# Side-chain variants of a minibinder against an actinomycete cyclase

The binder covered a mostly helical surface of a cyclase from Actinomycetes. Aliphatic side chains formed a hydrophobic strip there, bordered by an arginine, a tyrosine and a histidine, with a phenylalanine contributed by a nearby loop.

Target sequence: MANFEVVTVVAAPPDQVFAVCLDAQAHTRSMASSSERAVDGKTSGELSLGDTVTFQARHFGLTWRLKARITAYDRPRRFVDEQESGPFKRWHHAHHFEPDGAGGTVMRDVIDFASPLGPVGRIVDRILLSRYMPHLIRVRNAYLAGTFG

Starting binder, 89 residues: EKFRFTEEEKERLVALLELFAEDLKKSGLYSDEEIVEEVIKLAEEIFEGFDDDGELRLVLRPLGYEVVVRRVGGRFFVRRRYNPRFRRR

Predicted complex (target, then binder):
């Protein structure tokens, strides 16, 4: 089991940052280096509570699919997405948006996940993912922050 | 739980670390030196999960670096060498 947090300051009000984080097309643009595509579910527009989207992307030379569901929603302060099916044993991603006091947002991503335990659950895979997943969140966040500034 | 670091696990780790470096490079967020440092830290952290001494040789092709991480007597020794021939992939 692993958890981590990434904090990003974005030069836009919380309502705008909240909305872009729920836009599946913005997500795929933020992850273009992994050839990410939204392939099922609500692939356009702003996601709401209970919506799903399935992303397909390439990592470590392989193609992966992850179906995410929005399981908590409190605009513009917080939402949660969780893996409904995909490569993890469990994936829980809480998104928090607080004013920074200067017209911007402190965006906080709190992730709790578990890697699979079978053939890919060896210590190597577990440690590698604990470094790789924060990197992916930083890539997404750098893109999103750049769209406002 | 204690593990011996099998040759299959070393080969798998090398392959995964090389792909990890490729992904970091493609992101555009890191300098080549930062990527090399992250790969070294990750390799050392993984060695800490095993009881065995050993050696990993990494060819970080997008960066043009060869990196060797060796554990002897619980201590780490690292050699890095830039070689532009590696960048041809």
């Amino acid at each position: 089991m692993a958890n981590f947090e990434v904090v990003t300051v974005v030069a836009a009000p919380p309502d705008q940052v909240f909305a872009v984080c729920l836009d599946a097309q913005a997500h795929t643009r933020s992850m273009a280096s992994s050839s990410e595509r939204a392939v099922d579910g609500k692939t356009s527009g702003e996601l709401s509570l209970g919506d799903t989207v399935t992303f397909q992307a390439r990592h470590f030379g392989l193609t992966w699919r992850l179906k995410a569901r929005i399981t908590a929603y409190d605009r513009p302060r917080r939402f949660v997405d969780e893996q409904e099916s995909g490569p993890f044993k469990r994936w829980h991603h809480a998104h928090h948006f607080e004013p920074d006091g200067a017209g911007g947002t402190v965006m906080r991503d709190v992730i709790d996940f578990a890697s699979p335990l079978g053939p890919v659950g060896r210590i190597v895979d577990r440690i590698l993912l604990s470094r790789y997943m924060p990197h992916l969140i930083r890539v997404r966040n750098a893109y999103l922050a750049g769209t406002f500034g | 739980e204690k593990f011996r670091f099998t040759e299959e696990e070393k080969e798998r780790l090398v392959a995964l670390l090389e792909l990890f470096a490729e992904d970091l490079k493609k992101s555009g967020l890191y300098s080549d030196e930062e990527i090399v440092e992250e790969v070294i830290k990750l390799a050392e952290e993984i060695f800490e999960g095993f009881d065995d001494d050993g050696e990993l040789r990494l060819v970080l092709r997008p960066l043009g670096y060869e990196v060797v991480v060796r554990r002897v007597g619980g201590r780490f020794f690292v050699r890095r060498r830039y070689n532009p021939r590696f960048r041809r992939r």

All structures and binding effects described here were predicted computationally, and none was measured.

The binder's first helix lay against target F60, L128, Y132 and H135, while its second covered target I123, V124, I127 and R131. Each design below was made from the baseline, the best design so far, and compared with it. All mutations were in the binder.

## G49->A

G49, in the second helix, only grazed target I123. With alanine there, the design was predicted to bind better and became the baseline. The added methyl group packed on I123, and alanine may also have steadied the helix. Elsewhere, binder F20 and D23 gained contacts with target F60.

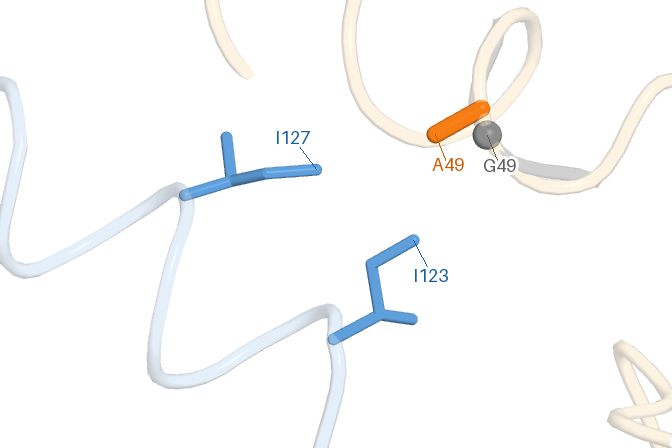
G49->A near target I123 and I127, with the old side chain gray, the new one orange and target residues blue. Each close-up shows one of several predicted models, with close polar atoms joined by dashes; some don't hold up in repeat predictions, and the text doesn't count them.

## L13->K and D23->K

In the first helix, L13 lightly touched target V124, while D23 hydrogen-bonded to target Y132 and the F60 backbone. The double mutant was predicted to bind far worse and was discarded. It had no reliable bound pose. Lysine cannot accept hydrogen bonds as aspartate does, a plausible cause, although either mutation could have been responsible.

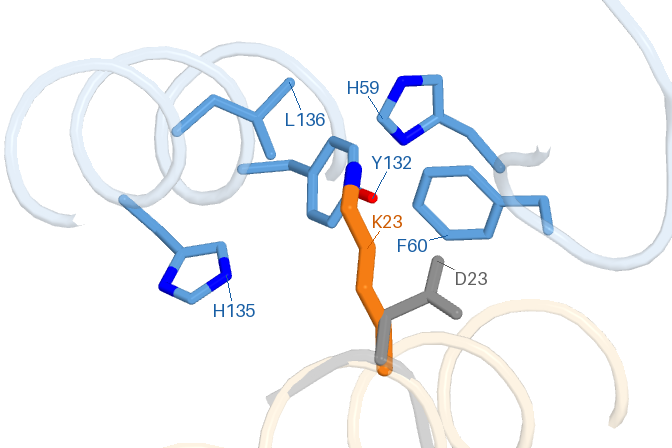
D23->K laid onto the earlier pose, near target F60, Y132 and H135.

## L16->F and F50->Y

L16, in the first helix, rested on target L128, and F50, in the second, on target I123 and V124. Predicted binding was worse, so the baseline stood. Both replacements kept those partners, and F16 also reached target F60, but binder F20 lost F60 and L128, and binder D23 lost its bond to the F60 backbone. The new ring at 16 may have crowded its neighbours, though its effect was not isolated.

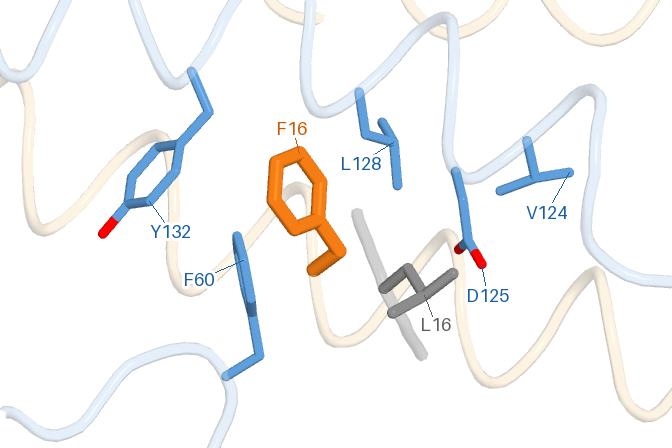
L16->F among target F60, V124, L128 and Y132.

## E1->R and L42->I

The terminal E1 had no lasting target contact, whereas L42, in the second helix, lay against target I127, L128 and R131. This design was predicted to bind better, and both mutations were carried forward. R1 also found no steady partner, and I42 packed only on R131. Binder L29 and E38 gained packing on target R138 and R131, respectively, and binder R12 no longer sat near the like-charged target R122. A subtle reseating may explain the gain, which could not be assigned to either mutation.

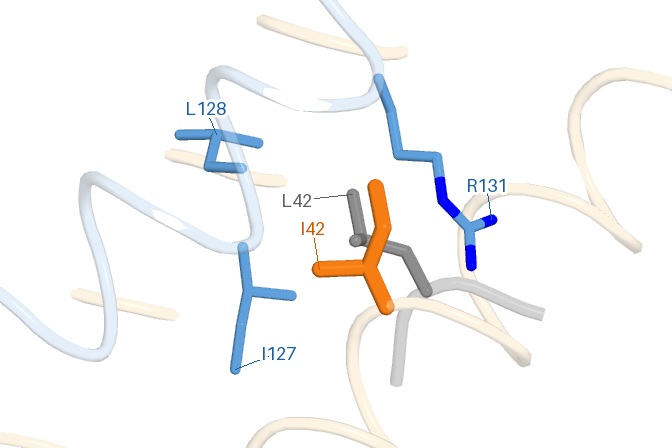
L42->I beside target I127, L128 and R131.

## F3->V and F20->S

F3, in the N-terminal loop, brushed target V120, while F20, in the first helix, nestled among target F60, L128, R131 and Y132. The pair was predicted to bind far worse and was dropped. No dependable complex emerged. Losing the central ring seemed the likelier cause, but position 3 could have contributed.

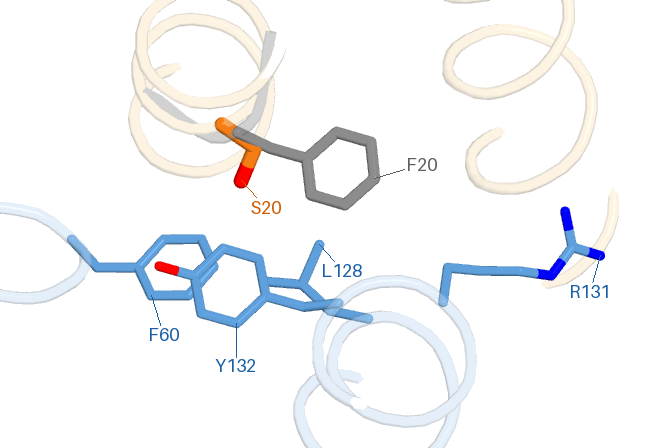
F20->S laid onto the earlier pose, with target F60, L128, R131 and Y132.

## L16->F and I42->L

L16 contacted target F60 and L128, and I42 contacted target R131. Phenylalanine at 16 with leucine restored at 42 was predicted to bind far worse, and neither was kept. The binder could not be placed with confidence. Both designs containing F16 had fared poorly, suggesting limited room there, although each carried a second mutation.

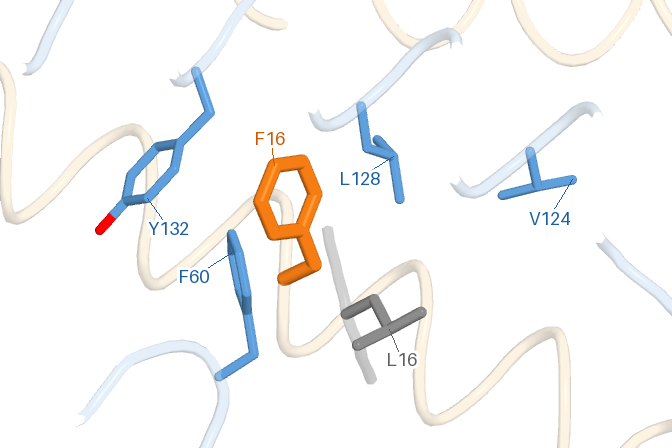
L16->F near target F60, V124, L128 and Y132.

## L19->D and Y30->F

L19, in the first helix, leaned on target F60, and Y30, in the following loop, packed against and hydrogen-bonded to target H135. Predicted binding became far worse, leaving the baseline unchanged. The pose was uncertain. Aspartate would put a charge against a hydrophobic ring, and phenylalanine lacks tyrosine's hydrogen-bonding hydroxyl, so either could have been costly.

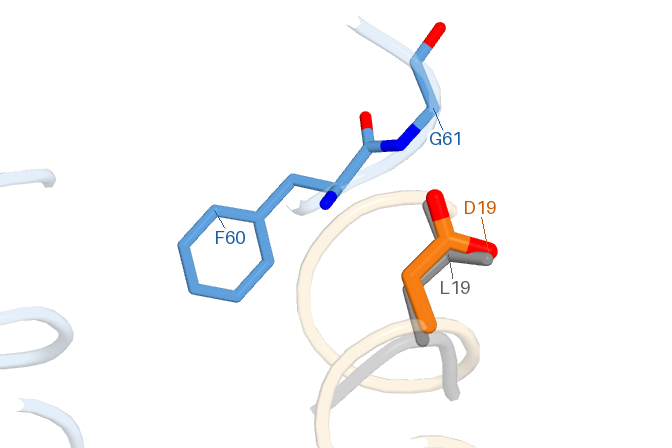
L19->D beside target F60 and G61.

## E45->W

E45, in the second helix, touched target I127 and formed a salt bridge with target R131. The tryptophan design was predicted to bind far worse and was set aside. W45 packed on both residues, but the salt bridge vanished, as did binder E38's packing on R131. Nonpolar bulk apparently could not replace the charge pairing.

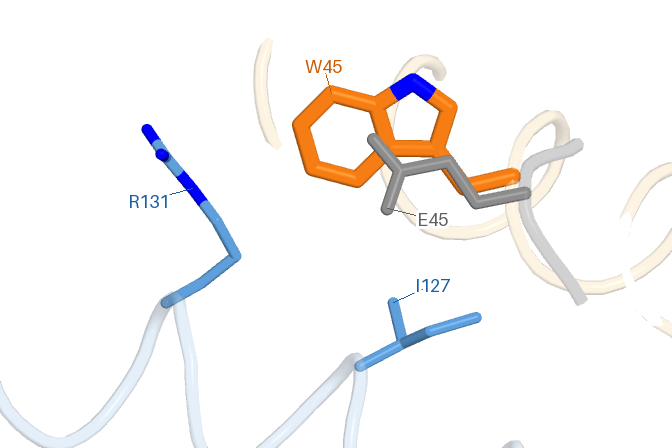
E45->W against target I127 and R131.

## L24->N and S27->L

Near the end of the first helix, L24 rested on target H135, and S27 skimmed target H135 and V139. Together the mutations gave far worse predicted binding and were rejected. No convincing pose remained to show why. Asparagine may have weakened a nonpolar contact, or leucine may have been too large at 27.

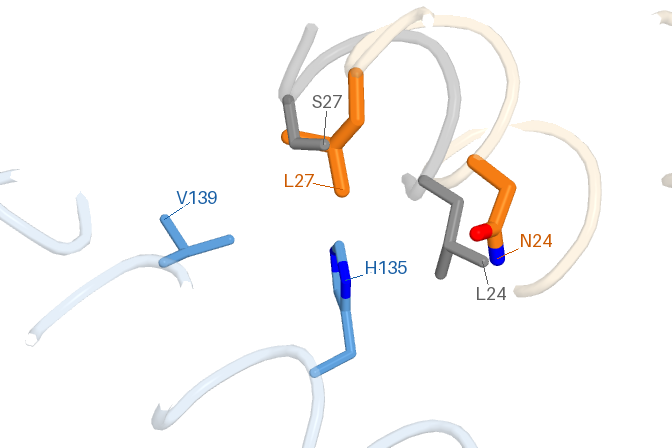
L24->N and S27->L near target H135 and V139.

## F20->W

F20 sat among target F60, L128, R131 and Y132. With tryptophan there, the design was predicted to bind far worse, so phenylalanine stayed. W20 kept all those partners except F60, while binder D23 and E38 lost packing on target Y132 and R131, respectively. The larger ring probably disturbed the local fit, outweighing gains such as a salt bridge between binder R12 and target D125.

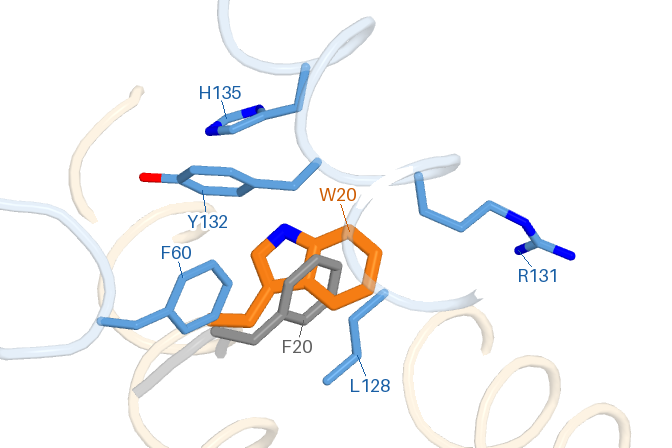
F20->W among target F60, L128, R131 and Y132.

## K41->E

K41, in the second helix, lay against target R131, bringing two positive side chains together. The charge reversal was predicted to bind better and entered the baseline. E41 formed a salt bridge with R131, with no other contacts changing. The gain most likely came from turning repulsion into attraction, alongside binder E38 and E45.

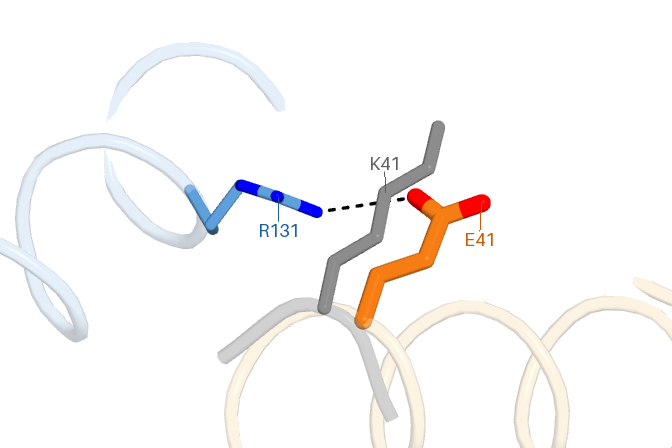
K41->E beside target R131.

## D23->Y and E38->Y

D23 hydrogen-bonded to target Y132 and the F60 backbone, and E38, in the second helix, paired with target R131. The double tyrosine design was predicted to bind far worse and was not retained. It yielded no trustworthy pose. Lost polar interactions or added bulk at either site could have been responsible.

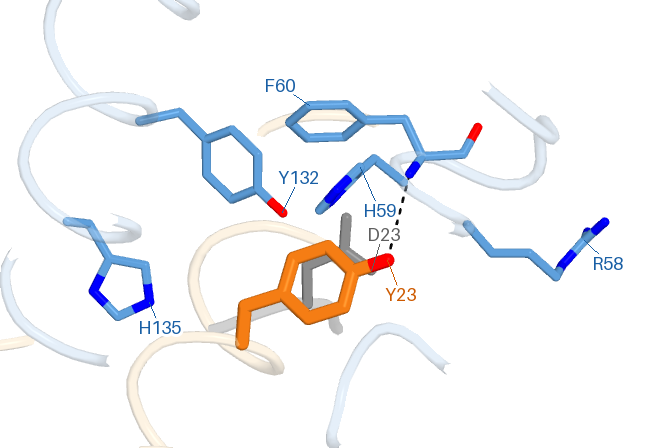
D23->Y near target H59, F60, Y132 and H135.

## L24->R

L24 was tucked against target Y132 and H135. Arginine made predicted binding far worse, and leucine was retained. R24 hydrogen-bonded to H135 and the target R131 backbone, but it no longer packed on Y132, and binder D23 lost its hydrogen bond to that tyrosine. The new bonds apparently did not repay those losses and the cost of confining a charge.

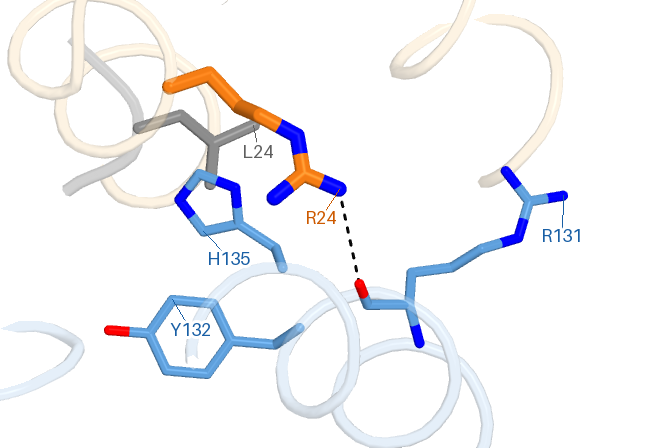
L24->R with target R131, Y132 and H135.

## F3->L

F3 made only glancing contact with target V120. The leucine design was predicted to bind better and became the baseline. L3 itself just brushed target I123, but binder E9 and R12 gained salt bridges with target R122 and D125, respectively, although R12 also approached the like-charged R122. The benefit may have been indirect, with the smaller residue letting the first helix settle.

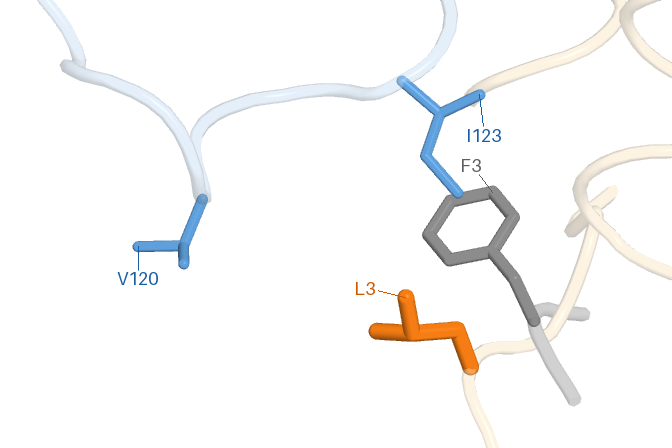
F3->L near target V120 and I123.

## S27->T and I46->V

S27 scarcely reached target S33, H135 and V139, while I46, in the second helix, packed against target V124 and I127. Predicted binding was better, and both mutations were kept. T27 now rested on V139, V46 retained only I127, and binder E38 gained packing and a hydrogen bond with H135. Threonine's methyl group may have filled a gap, or valine may have allowed a closer approach.

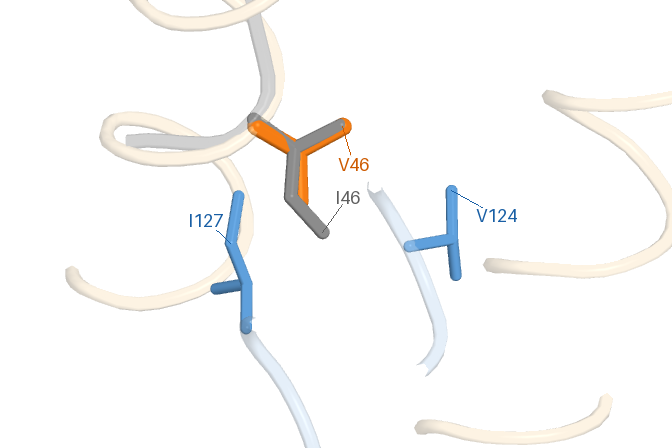
I46->V beside target V124 and I127.

## F20->K

In this baseline, F20 contacted target F60, L128 and Y132. The lysine design was predicted to bind far worse and was discarded. No well-defined complex resulted, probably because a flexible, charged chain suited this hydrophobic site poorly, especially near target R131.

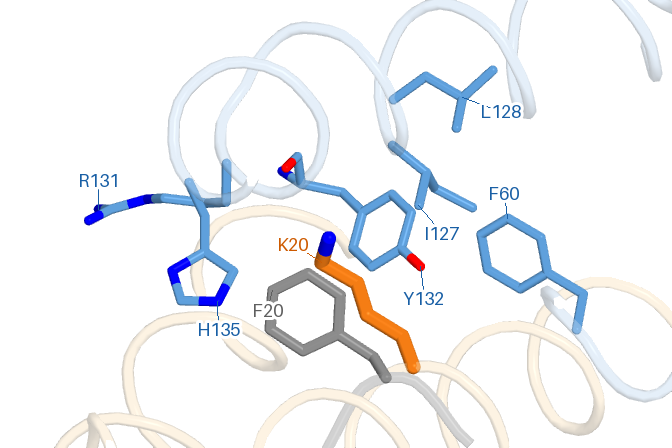
F20->K among target F60, L128, R131 and Y132.

## F20->G

Glycine removed the side chain that had touched target F60, L128 and Y132. This design was predicted to bind worse, and F20 remained. G20 barely reached F60, while binder L16 gained contact with F60 and binder L29 with target R138. The penalty was milder than for lysine or tryptophan, suggesting that a gap was easier to accommodate than a mismatched side chain.

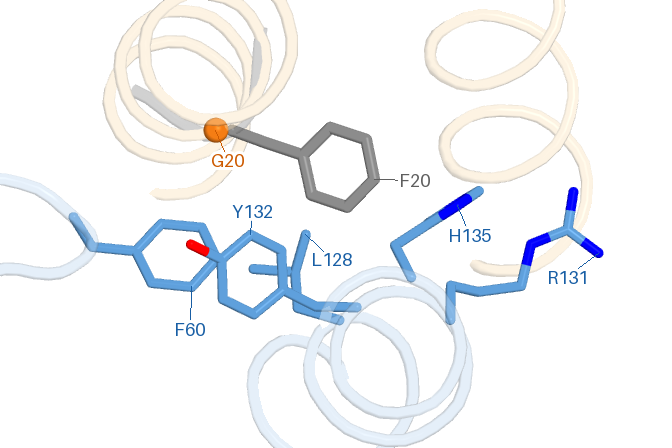
F20->G with target F60, L128, R131 and Y132.

## E38->L and E45->A

Both glutamates formed salt bridges with target R131; E38 also bonded to target H135, and E45 touched target I127. The neutral replacements gave far worse predicted binding and were dropped. The binder adopted a different pose, with L38 on I127 and A45 on target V120. The two acids together had probably helped hold the second helix in register.

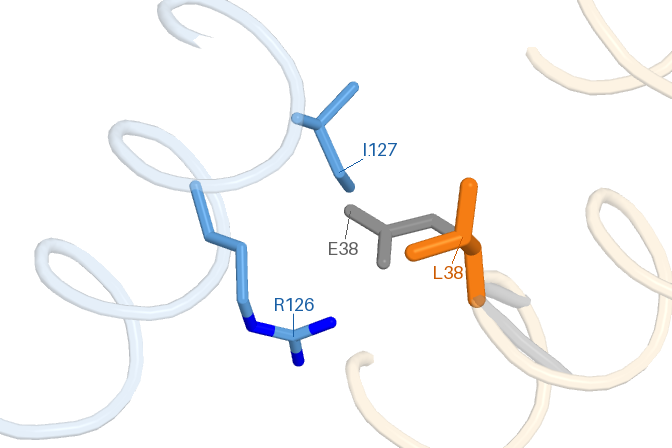
E38->L near target R126 and I127, with the old binder laid onto the new pose.

## E41->W and E45->I

E41 and E45 each paired with target R131, and E45 also lay against target I127. This design was predicted to bind far worse, so the baseline held. W41 packed on R131 and I45 on I127, but both salt bridges were gone. As with E45->W, hydrophobic contact seemed a poor substitute for complementary charge.

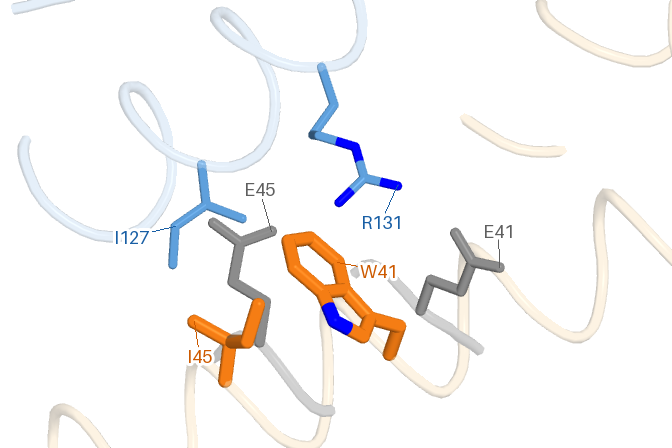
E41->W and E45->I beside target I127 and R131.

## The final design and the target's preferences

The best design combined E1->R, F3->L, S27->T, K41->E, L42->I, I46->V and G49->A, and was predicted to bind far better than the starting binder.

Final sequence: RKLRFTEEEKERLVALLELFAEDLKKTGLYSDEEIVEEVIEIAEEVFEAFDDDGELRLVLRPLGYEVVVRRVGGRFFVRRRYNPRFRRR

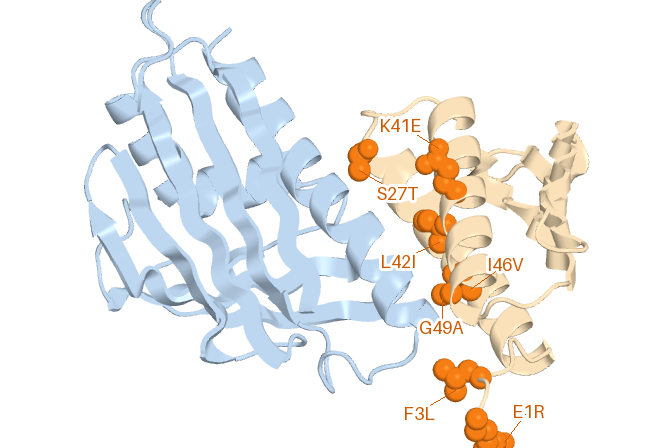
The final complex, with the target pale blue, the binder pale orange and side chains that differ from the start as orange spheres.

The predictions favored a closely fitted hydrophobic centre. Phenylalanine at binder position 20, against target F60, L128 and Y132, outperformed every replacement tried, and leucines at 16, 19 and 24 packed around it. Modest side chains at binder positions 3, 27, 42, 46 and 49 suited the rest of the surface, although only L3 and A49 were tested alone.

Around that centre, the models favored glutamates at binder positions 38, 41 and 45 facing target R131. The best designs also kept the hydrogen bonds from binder D23 to target Y132 and the F60 backbone, and from binder Y30 to target H135. The predictions argued against positive charge at 20, 24 or 41, a larger ring at 20 and probably any ring at 16, and exchanging the acids around R131 for hydrophobic residues.